The target was the bacterial flagellar secretion chaperone FliS.

Target sequence: MNAYTKNARAAYVKKDLENLSREEIVVKLYEALRIRLQAAIEEINDGNIARKAEHLSRGLAIVLELQASLDMEQGGEIAVNLNSLYNYLVSDLVTANLKNDTQKIVEALKVVEPLLEAWTEIARGKKSEARPEGENVEYVASSSQPDLTAINY

Starting minibinder sequence: MSSFEEAKSFYKKSSDLRRAFLRAYEAGGSAESLAGLIVDASKAAEILENYEEFLEFLERLEEEE

Backbone model:
Amino acid sequence: MNAYTKNARAAYVKKDLENLSREEIVVKLYEALRIRLQAAIEEINDGNIARKAEHLSRGLAIVLELQASLDMEQGGEIAVNLNSLYNYLVSDLVTANLKNDTQKIVEALKVVEPLLEAWTEIARGKKSEARPEGENVEYVASSSQPDLTAINY
Amino acid sequence: MSSFEEAKSFYKKSSDLRRAFLRAYEAGGSAESLAGLIVDASKAAEILENYEEFLEFLERLEEEE
Repeated sequence: MNAYTKNARAAYVKKDLENLSREEIVVKLYEALRIRLQAAIEEINDGNIARKAEHLSRGLAIVLELQASLDMEQGGEIAVNLNSLYNYLVSDLVTANLKNDTQKIVEALKVVEPLLEAWTEIARGKKSEARPEGENVEYVASSSQPDLTAINY
Repeated sequence: MSSFEEAKSFYKKSSDLRRAFLRAYEAGGSAESLAGLIVDASKAAEILENYEEFLEFLERLEEEE
């Protein structure tokens, strides 16, 4: 194992993340968490217990970092509720890891998904808010433009 | 039974929190001021080490289907 290789990889990943807003970094953590949990379910189903343990260990690290990032003084009730959800996720995933219980992982995913949706919407709003906007721009009457978020901007 | 009911409770809490986040953001809040999150890019990078390799693994797995 090569210390220079590890340092170069860490610097590359850090540089990639430094171009993101804090909300976008949170989204990346949640996306990685979701992917790790989905992979763990598949590895359990395939009998690959060592690979499952790696995915759950990585997922648990993400949950713990999100929890450690909470500022209970500034975040108020939202931070308290997030902390409660993270405590649940840690307990649920530790049990899933010990017992190879895919149902516990499915339950964790159901908790993660609404949170990921919220952070994604907030991150999208931060991008829009960064644009300068004229006050006189009125709404377009085209209610049949269904995929404005998918257009070539 | 209690495990199933516990899971339902936390799913509901997560859904309620999703709505609370979006409402507070529309009122002019920020993710940091609402949740108190202080996300460090250096720490996030450390945790996400090998994330790109993992994504490549998932893509290969999907293509084999």

All structures and effects on binding described here were predicted by a model, and none was measured in a laboratory.

The first round changed the binder from F to L at position 10, A to V at position 35 and G to A at position 36. F10 had rested against the target's L85 and Y88, A35 had touched its W119, and G36 had shared a backbone hydrogen bond with its D71. The variant scored below the starting design, which remained the parent sequence. No reliable binding arrangement emerged, leaving the cause unknown.

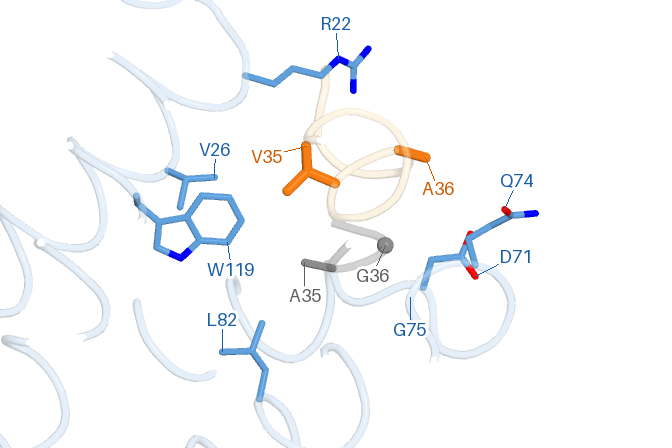
A to V at position 35 and G to A at position 36, overlaid on the earlier pose, with old side chains gray, new ones orange and target residues, including D71 and W119, blue. Each close-up shows one of several predicted models, with close polar atoms joined by dashes; a bond that most other predictions lack is treated as absent in the text.

Round 2 introduced F to L at position 21, S to E at position 33 and I to F at position 38. F21, in the binder's first helix, had lain among target I78, L82, A118, W119 and I122. S33 had grazed the target, and loop residue I38 had bonded to its S69 backbone. Computed binding went up sharply, making this the parent sequence. L21 kept target I78, A118 and W119, E33 stayed peripheral, and F38 added target D71 and Q74. Extra loop packing or an easier fit for leucine may have helped.

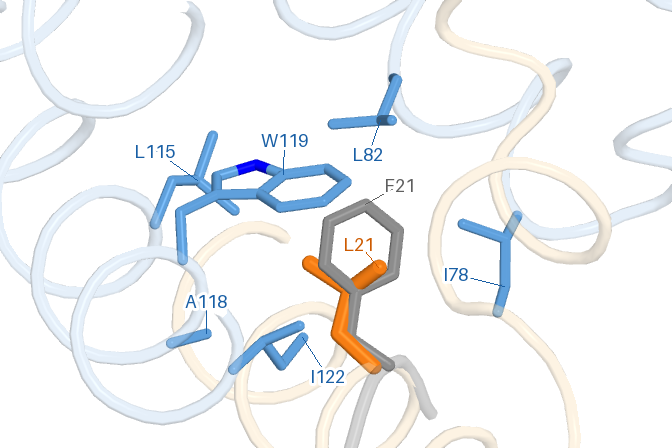
F to L at position 21, among target I78, A118 and W119.

In round 3 the mutations were K to T at position 13, S to W at position 14 and Y to W at position 51. K13 had hydrogen-bonded to target N81, S14 to the backbone of target V111, and Y51 had touched target A32 and I35. The variant was far inferior by the score and was dropped. It could not be placed reliably, perhaps because a large side chain did not fit the serine's space.

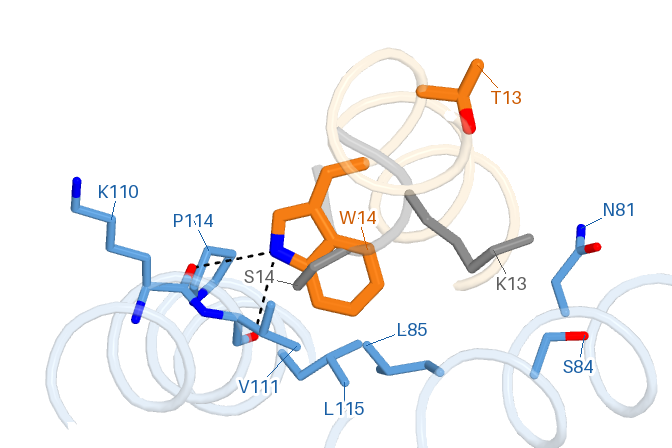
S to W at position 14 and K to T at position 13, near target N81, V111 and P114.

Round 4 made two loop mutations, G to F at position 29 and V to K at position 39. The glycine had lacked a steady partner, while the valine had touched target V26 and L29. This design scored above the parent sequence and replaced it. The binder shifted, with F29 meeting target P146, D147, L148 and I151, and K39 engaging target D71 and the S69 backbone. The first helix also reached target Y153, so engaging the FliS tail plausibly contributed.

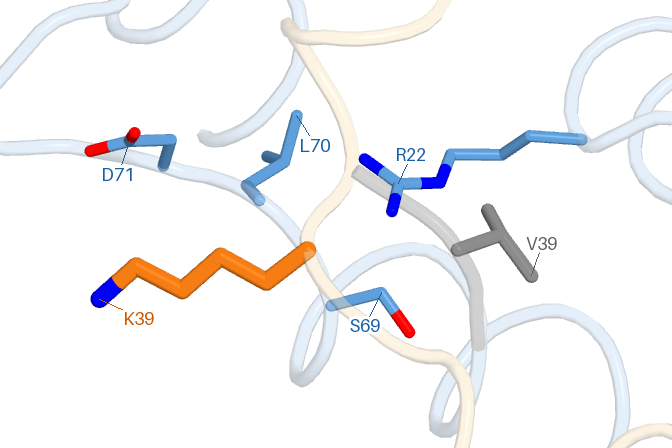
V to K at position 39, near target S69 and D71, with the old binder overlaid on the new pose.

Next came A to V at position 20 and K to W at position 43. A20 had only brushed target I78 and the tail, and the K43 backbone had bonded to target E65. Computed binding hardly moved, and the parent sequence stayed. V20 packed against target I78 and Y153, and W43 spread over target R22, I25, L29, E65 and S69, but the added contact brought no evident benefit.

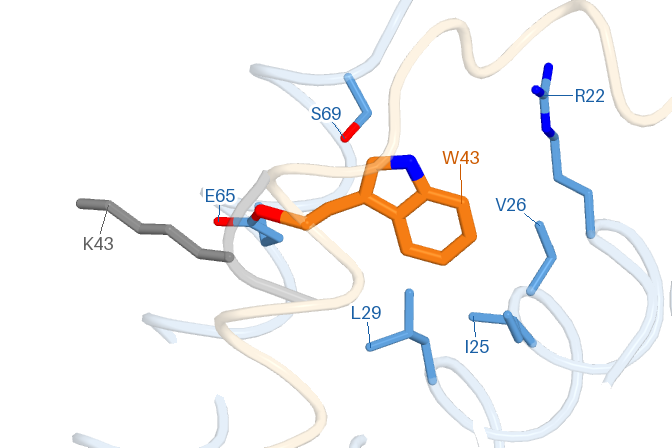
K to W at position 43, near target I25, L29 and E65.

Round 6 paired L to N at position 22 with K to E at position 39. L22 had contacted target A118 and E121, and K39 had lain beside target D71. The pair scored below the parent sequence and was discarded. N22 lost most of its packing, and E39 put a negative charge beside the target's aspartate. Either could account for the decline.

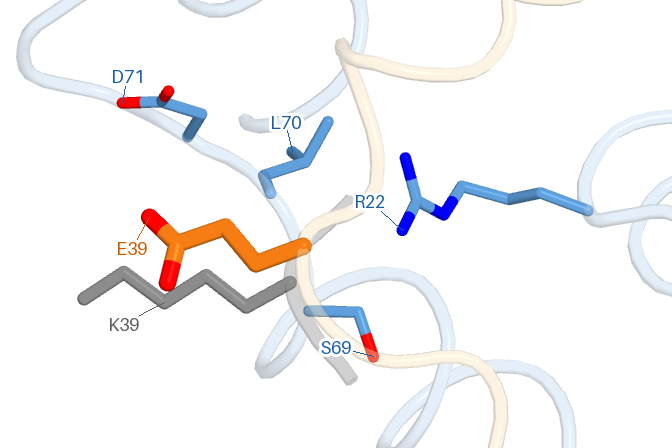
K to E at position 39, beside target S69 and D71.

Round 7 tried L to I at position 22 and Y to L at position 25. L22 had touched target A118 and E121, while Y25 had touched target I122 and hydrogen-bonded to the G125 backbone. The score was about level, and neither mutation was kept. I22 preserved its contacts and L25 met target E121 and I122, suggesting that hydrophobic packing could suffice without the tyrosine's bond.

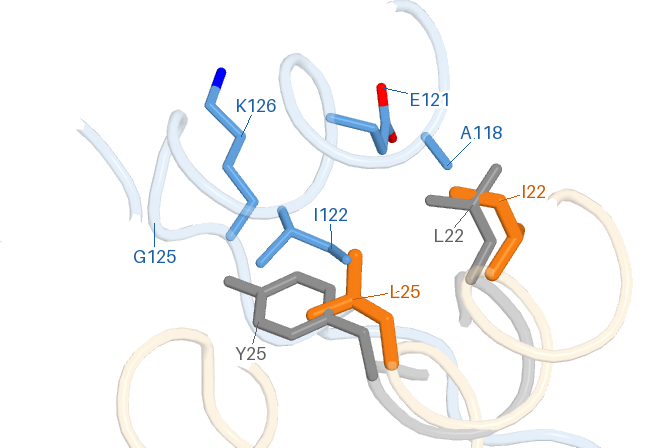
Y to L at position 25 and L to I at position 22, facing target A118, E121 and I122.

Round 8 combined A to R at position 7, L to I at position 21 and Y to I at position 25. On the target, A7 had touched E107, L21 had met A118 and W119, and Y25 had met I122 and G125. Computed binding went down steeply, so the parent sequence stood. R7 gained a salt bridge to target E107, I21 added target I122, and I25 lost target G125. These contacts explained little, though two β-branched residues might have strained the helix.

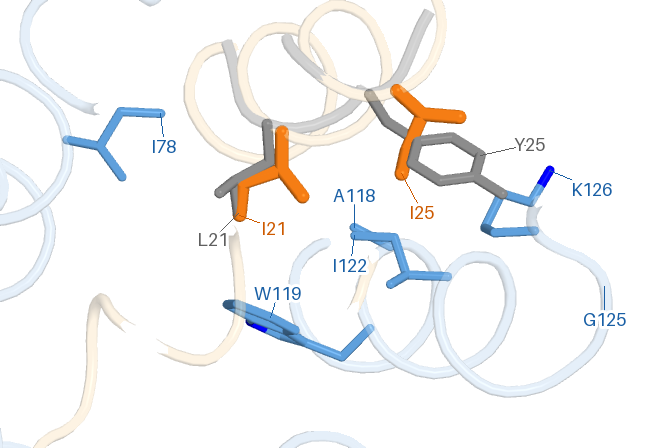
L to I at position 21 and Y to I at position 25, near target W119, I122 and G125.

Round 9 brought L to I at position 37 and Y to F at position 51. L37 had nestled among target G75, I78, W119 and L148, and Y51, in the third helix, against target A32 and I35. Superior by the score, this design became the parent sequence. I37 exchanged target G75 for A79, and F51 added target Y12 and R36, which also gained hydrogen bonds from binder E52 and N50, respectively. Removing the hydroxyl may have let that helix settle closer, although neither mutation was tested alone.

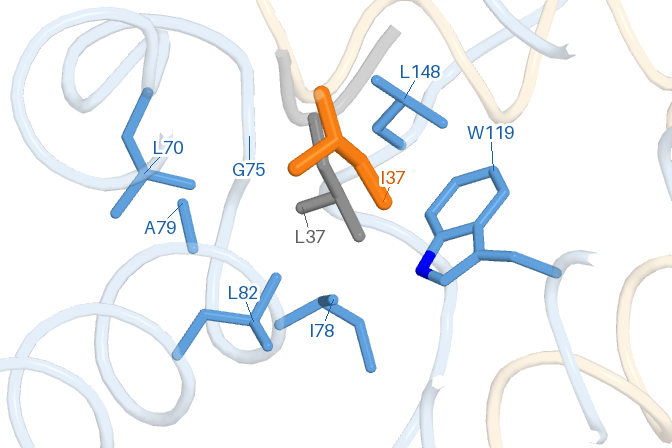
L to I at position 37, among target I78, A79, W119 and L148.

In round 10 the loop received F to L at position 38 and K to Y at position 39. By then F38 sat among target V26, L66, S69, L70, Y86 and W119, and K39 paired with the target's S69 backbone. The variant scored far below the parent sequence and was set aside. L38 moved toward target I78 and L82, while Y39 turned to target V26 and L29 and lost its backbone bond. The loop had apparently slipped from its anchorage.

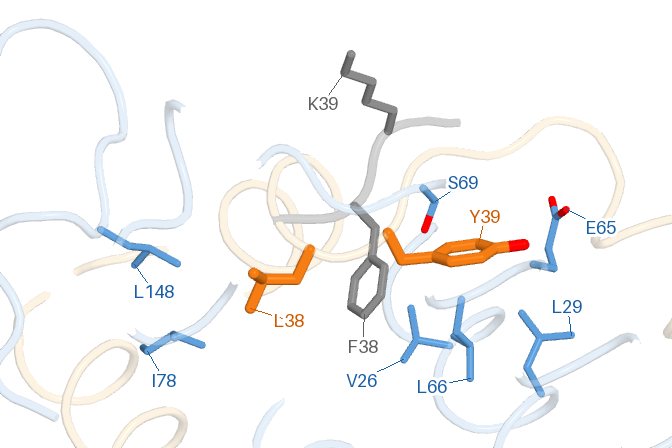
F to L at position 38 and K to Y at position 39, near target V26, L29, S69 and I78.

Round 11 tested A to W at position 31 and F to M at position 51. A31 had touched target E23 and I122, and F51 had touched target Y12, A32, I35 and R36. Computed binding went down heavily, and both were rejected. W31 made broader contact, but binder E32 now approached the like-charged target E23, and M51 lost target Y12. The tryptophan may have displaced the second helix, or the ring at position 51 may have been missed.

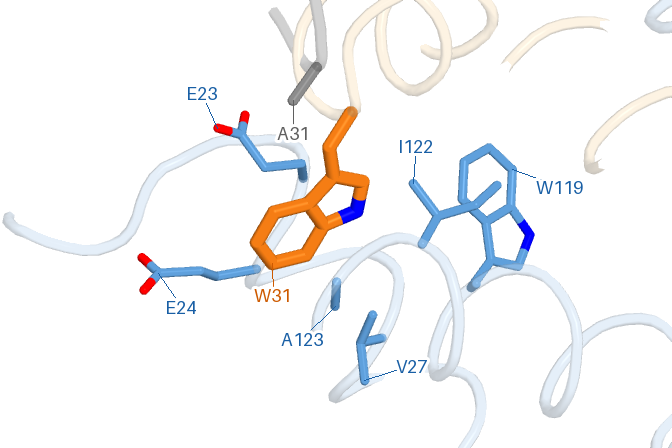
A to W at position 31, near target E23, V27 and I122.

The mutations of round 12 were S to T at position 3 and L to N at position 34. S3 had hydrogen-bonded to target K104, and L34 had covered target W119 and I122. The result was much inferior by the score and was not retained. T3 touched the lysine without bonding, N34 held no steady contact, and the binder shifted. A polar amide was probably a poor match for that hydrophobic patch.

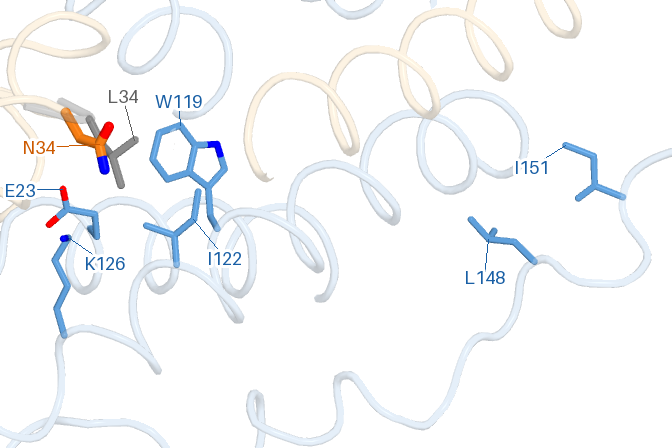
L to N at position 34, near target W119 and I122.

Round 13 made A to Y at position 44 and I to L at position 47. Both old residues had touched target L29, and the isoleucine also target I62 and E65. Computed binding was essentially unchanged, as was the parent sequence. Y44 packed widely and hydrogen-bonded to target S69, but binder S42 and K43 lost their backbone bonds to target E65, possibly cancelling the gain.

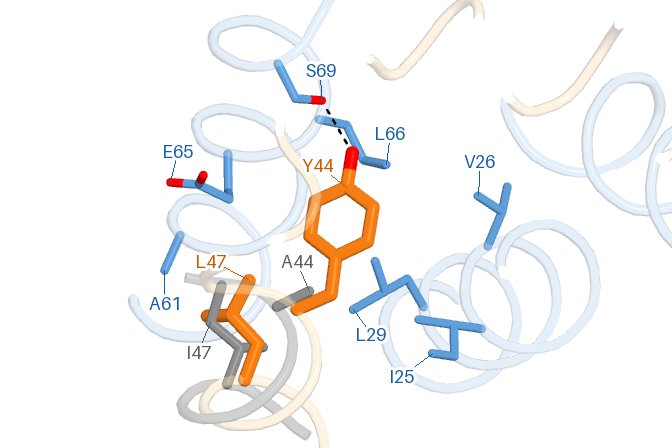
A to Y at position 44 and I to L at position 47, near target L29, E65 and S69.

Round 14 substituted I to R at position 37 and F to Y at position 38. Both had packed around target W119, with their backbones bonded to target D71 and R22, respectively. Scoring far below the parent sequence, the variant was abandoned. The binder shifted and both residues left the tryptophan, Y38 ending up by target I25, L29 and E65. The cost of burying a charge or a hydroxyl was a likely cause.

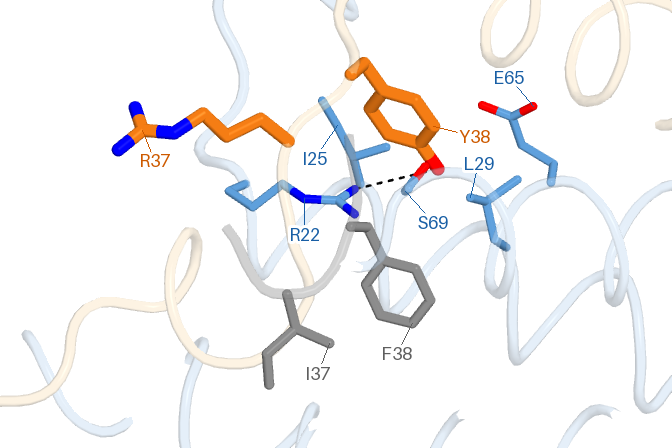
F to Y at position 38 and I to R at position 37, near target I25, E65 and S69, with the old binder overlaid on the new pose.

Round 15 involved F to Y at position 10 and I to Y at position 47. F10 had lain on target L85 and Y88, and I47 on target L29, I62 and E65. Computed binding went down, and the parent sequence was kept. Y10 preserved its partners, whereas Y47 gave up target L29 and I62 and picked up A61, making position 47 the likelier source of the loss.

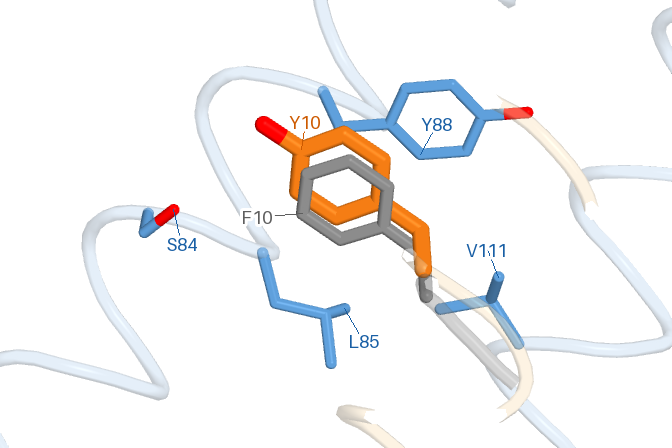
F to Y at position 10, beside target L85 and Y88.

Then came D to F at position 16 and L to Q at position 55. D16 had touched target Y153, and L55 had touched target Y12 and K14. This variant proved greatly inferior by the score and went no further. F16 found no steady partner, Q55 merely grazed target I35, and other contacts with the target's I151 and Y153 disappeared. The modelled hold on both ends of FliS seemed to have loosened.

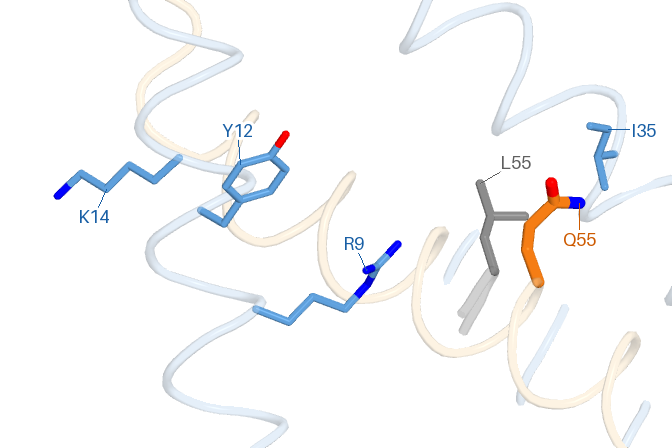
L to Q at position 55, near target Y12, K14 and I35.

Round 17 comprised S to K at position 42, K to R at position 43 and F to Y at position 54. The first two had bonded to target E65 through their backbones, and F54 had rested on target R36 and H55. The variant scored about even with the parent sequence, which stayed. All those contacts survived, presumably because the backbone bonds tolerated these side chains and tyrosine preserved the ring.

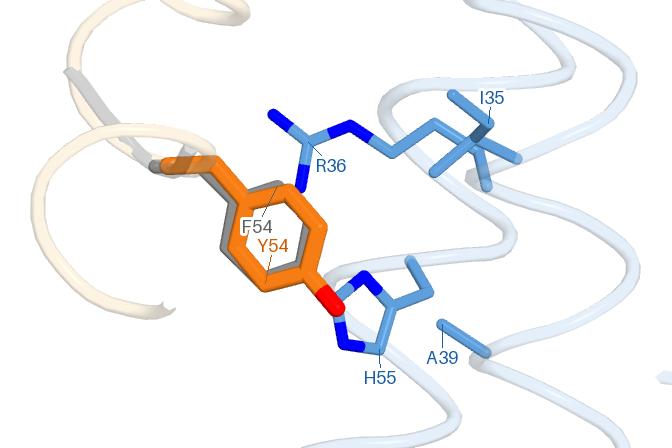
F to Y at position 54, beside target R36 and H55.

Round 18 joined R to E at position 18 with A to Y at position 27. R18 had packed against target P114 and A118 and formed a salt bridge with target E117, while A27 had no steady partner. Computed binding went down markedly, and the pair was dropped. Y27 remained unengaged, and E18 lost the packing and faced the target's glutamate. Turning attraction into repulsion was the probable cause.

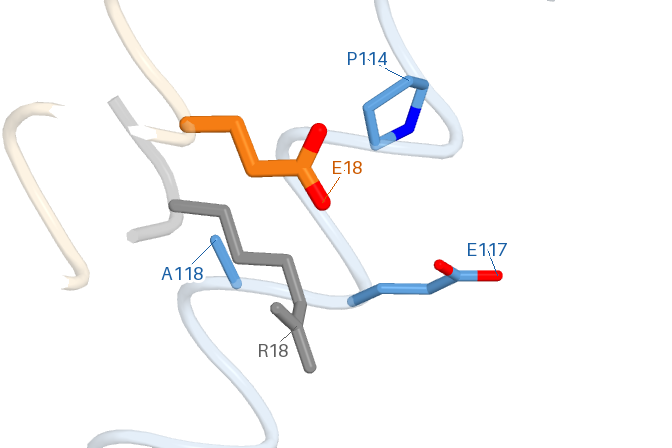
R to E at position 18, facing target P114, E117 and A118.

Round 19 applied S to M at position 14, A to N at position 31 and L to E at position 55. On the target, S14 had met V111 and P114, A31 had met E23 and I122, and L55 had met Y12 and K14. The variant scored far below the parent sequence and was discarded. No dependable complex was predicted. Crowding at position 14 would fit round 3 as well, but neither round isolated it.

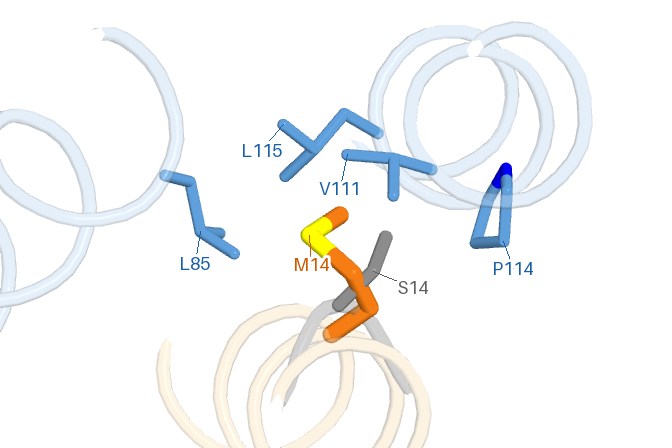
S to M at position 14, near target L85, V111 and P114.

The best design was that of round 9, which also carried the mutations of rounds 2 and 4. It scored far above the starting design, and its interface was predicted with confidence.

Final sequence: MSSFEEAKSFYKKSSDLRRALLRAYEAGFSAEELAGIFKDASKAAEILENFEEFLEFLERLEEEE

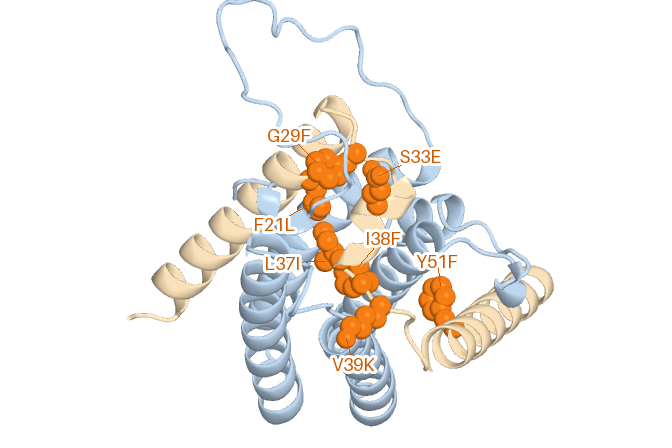
The final complex, with the target pale blue, the binder pale orange and side chains that differ from the start as orange spheres.

The predictions favored a binder with several hydrophobic anchors, although mutations always came in groups and individual preferences remained inferences. In the first helix, F10 covered target L85 and Y88, while L17, L21 and an aliphatic residue at position 22 lined the surface around target I78 and A118. Binder L34, I37 and F38 gathered around target W119, and F29 engaged the target's tail. In the third helix, an aliphatic residue at position 47, phenylalanine at 51 and leucine at 55 suited the surface bearing target L29, I35 and Y12.

Among polar features, the predictions favored a small serine at position 14, a positive charge at 18 opposite target E117, and backbone bonds from positions 37 to 43 to target D71, R22, S69 and E65. They disfavored acids at 18 and 39, polar replacements at 22, 34, 37 and 55, bulk at 14 and 31, and leucine or tyrosine in place of F38. Additional contact alone, as with aromatic residues at 43 or 44, did not raise computed binding.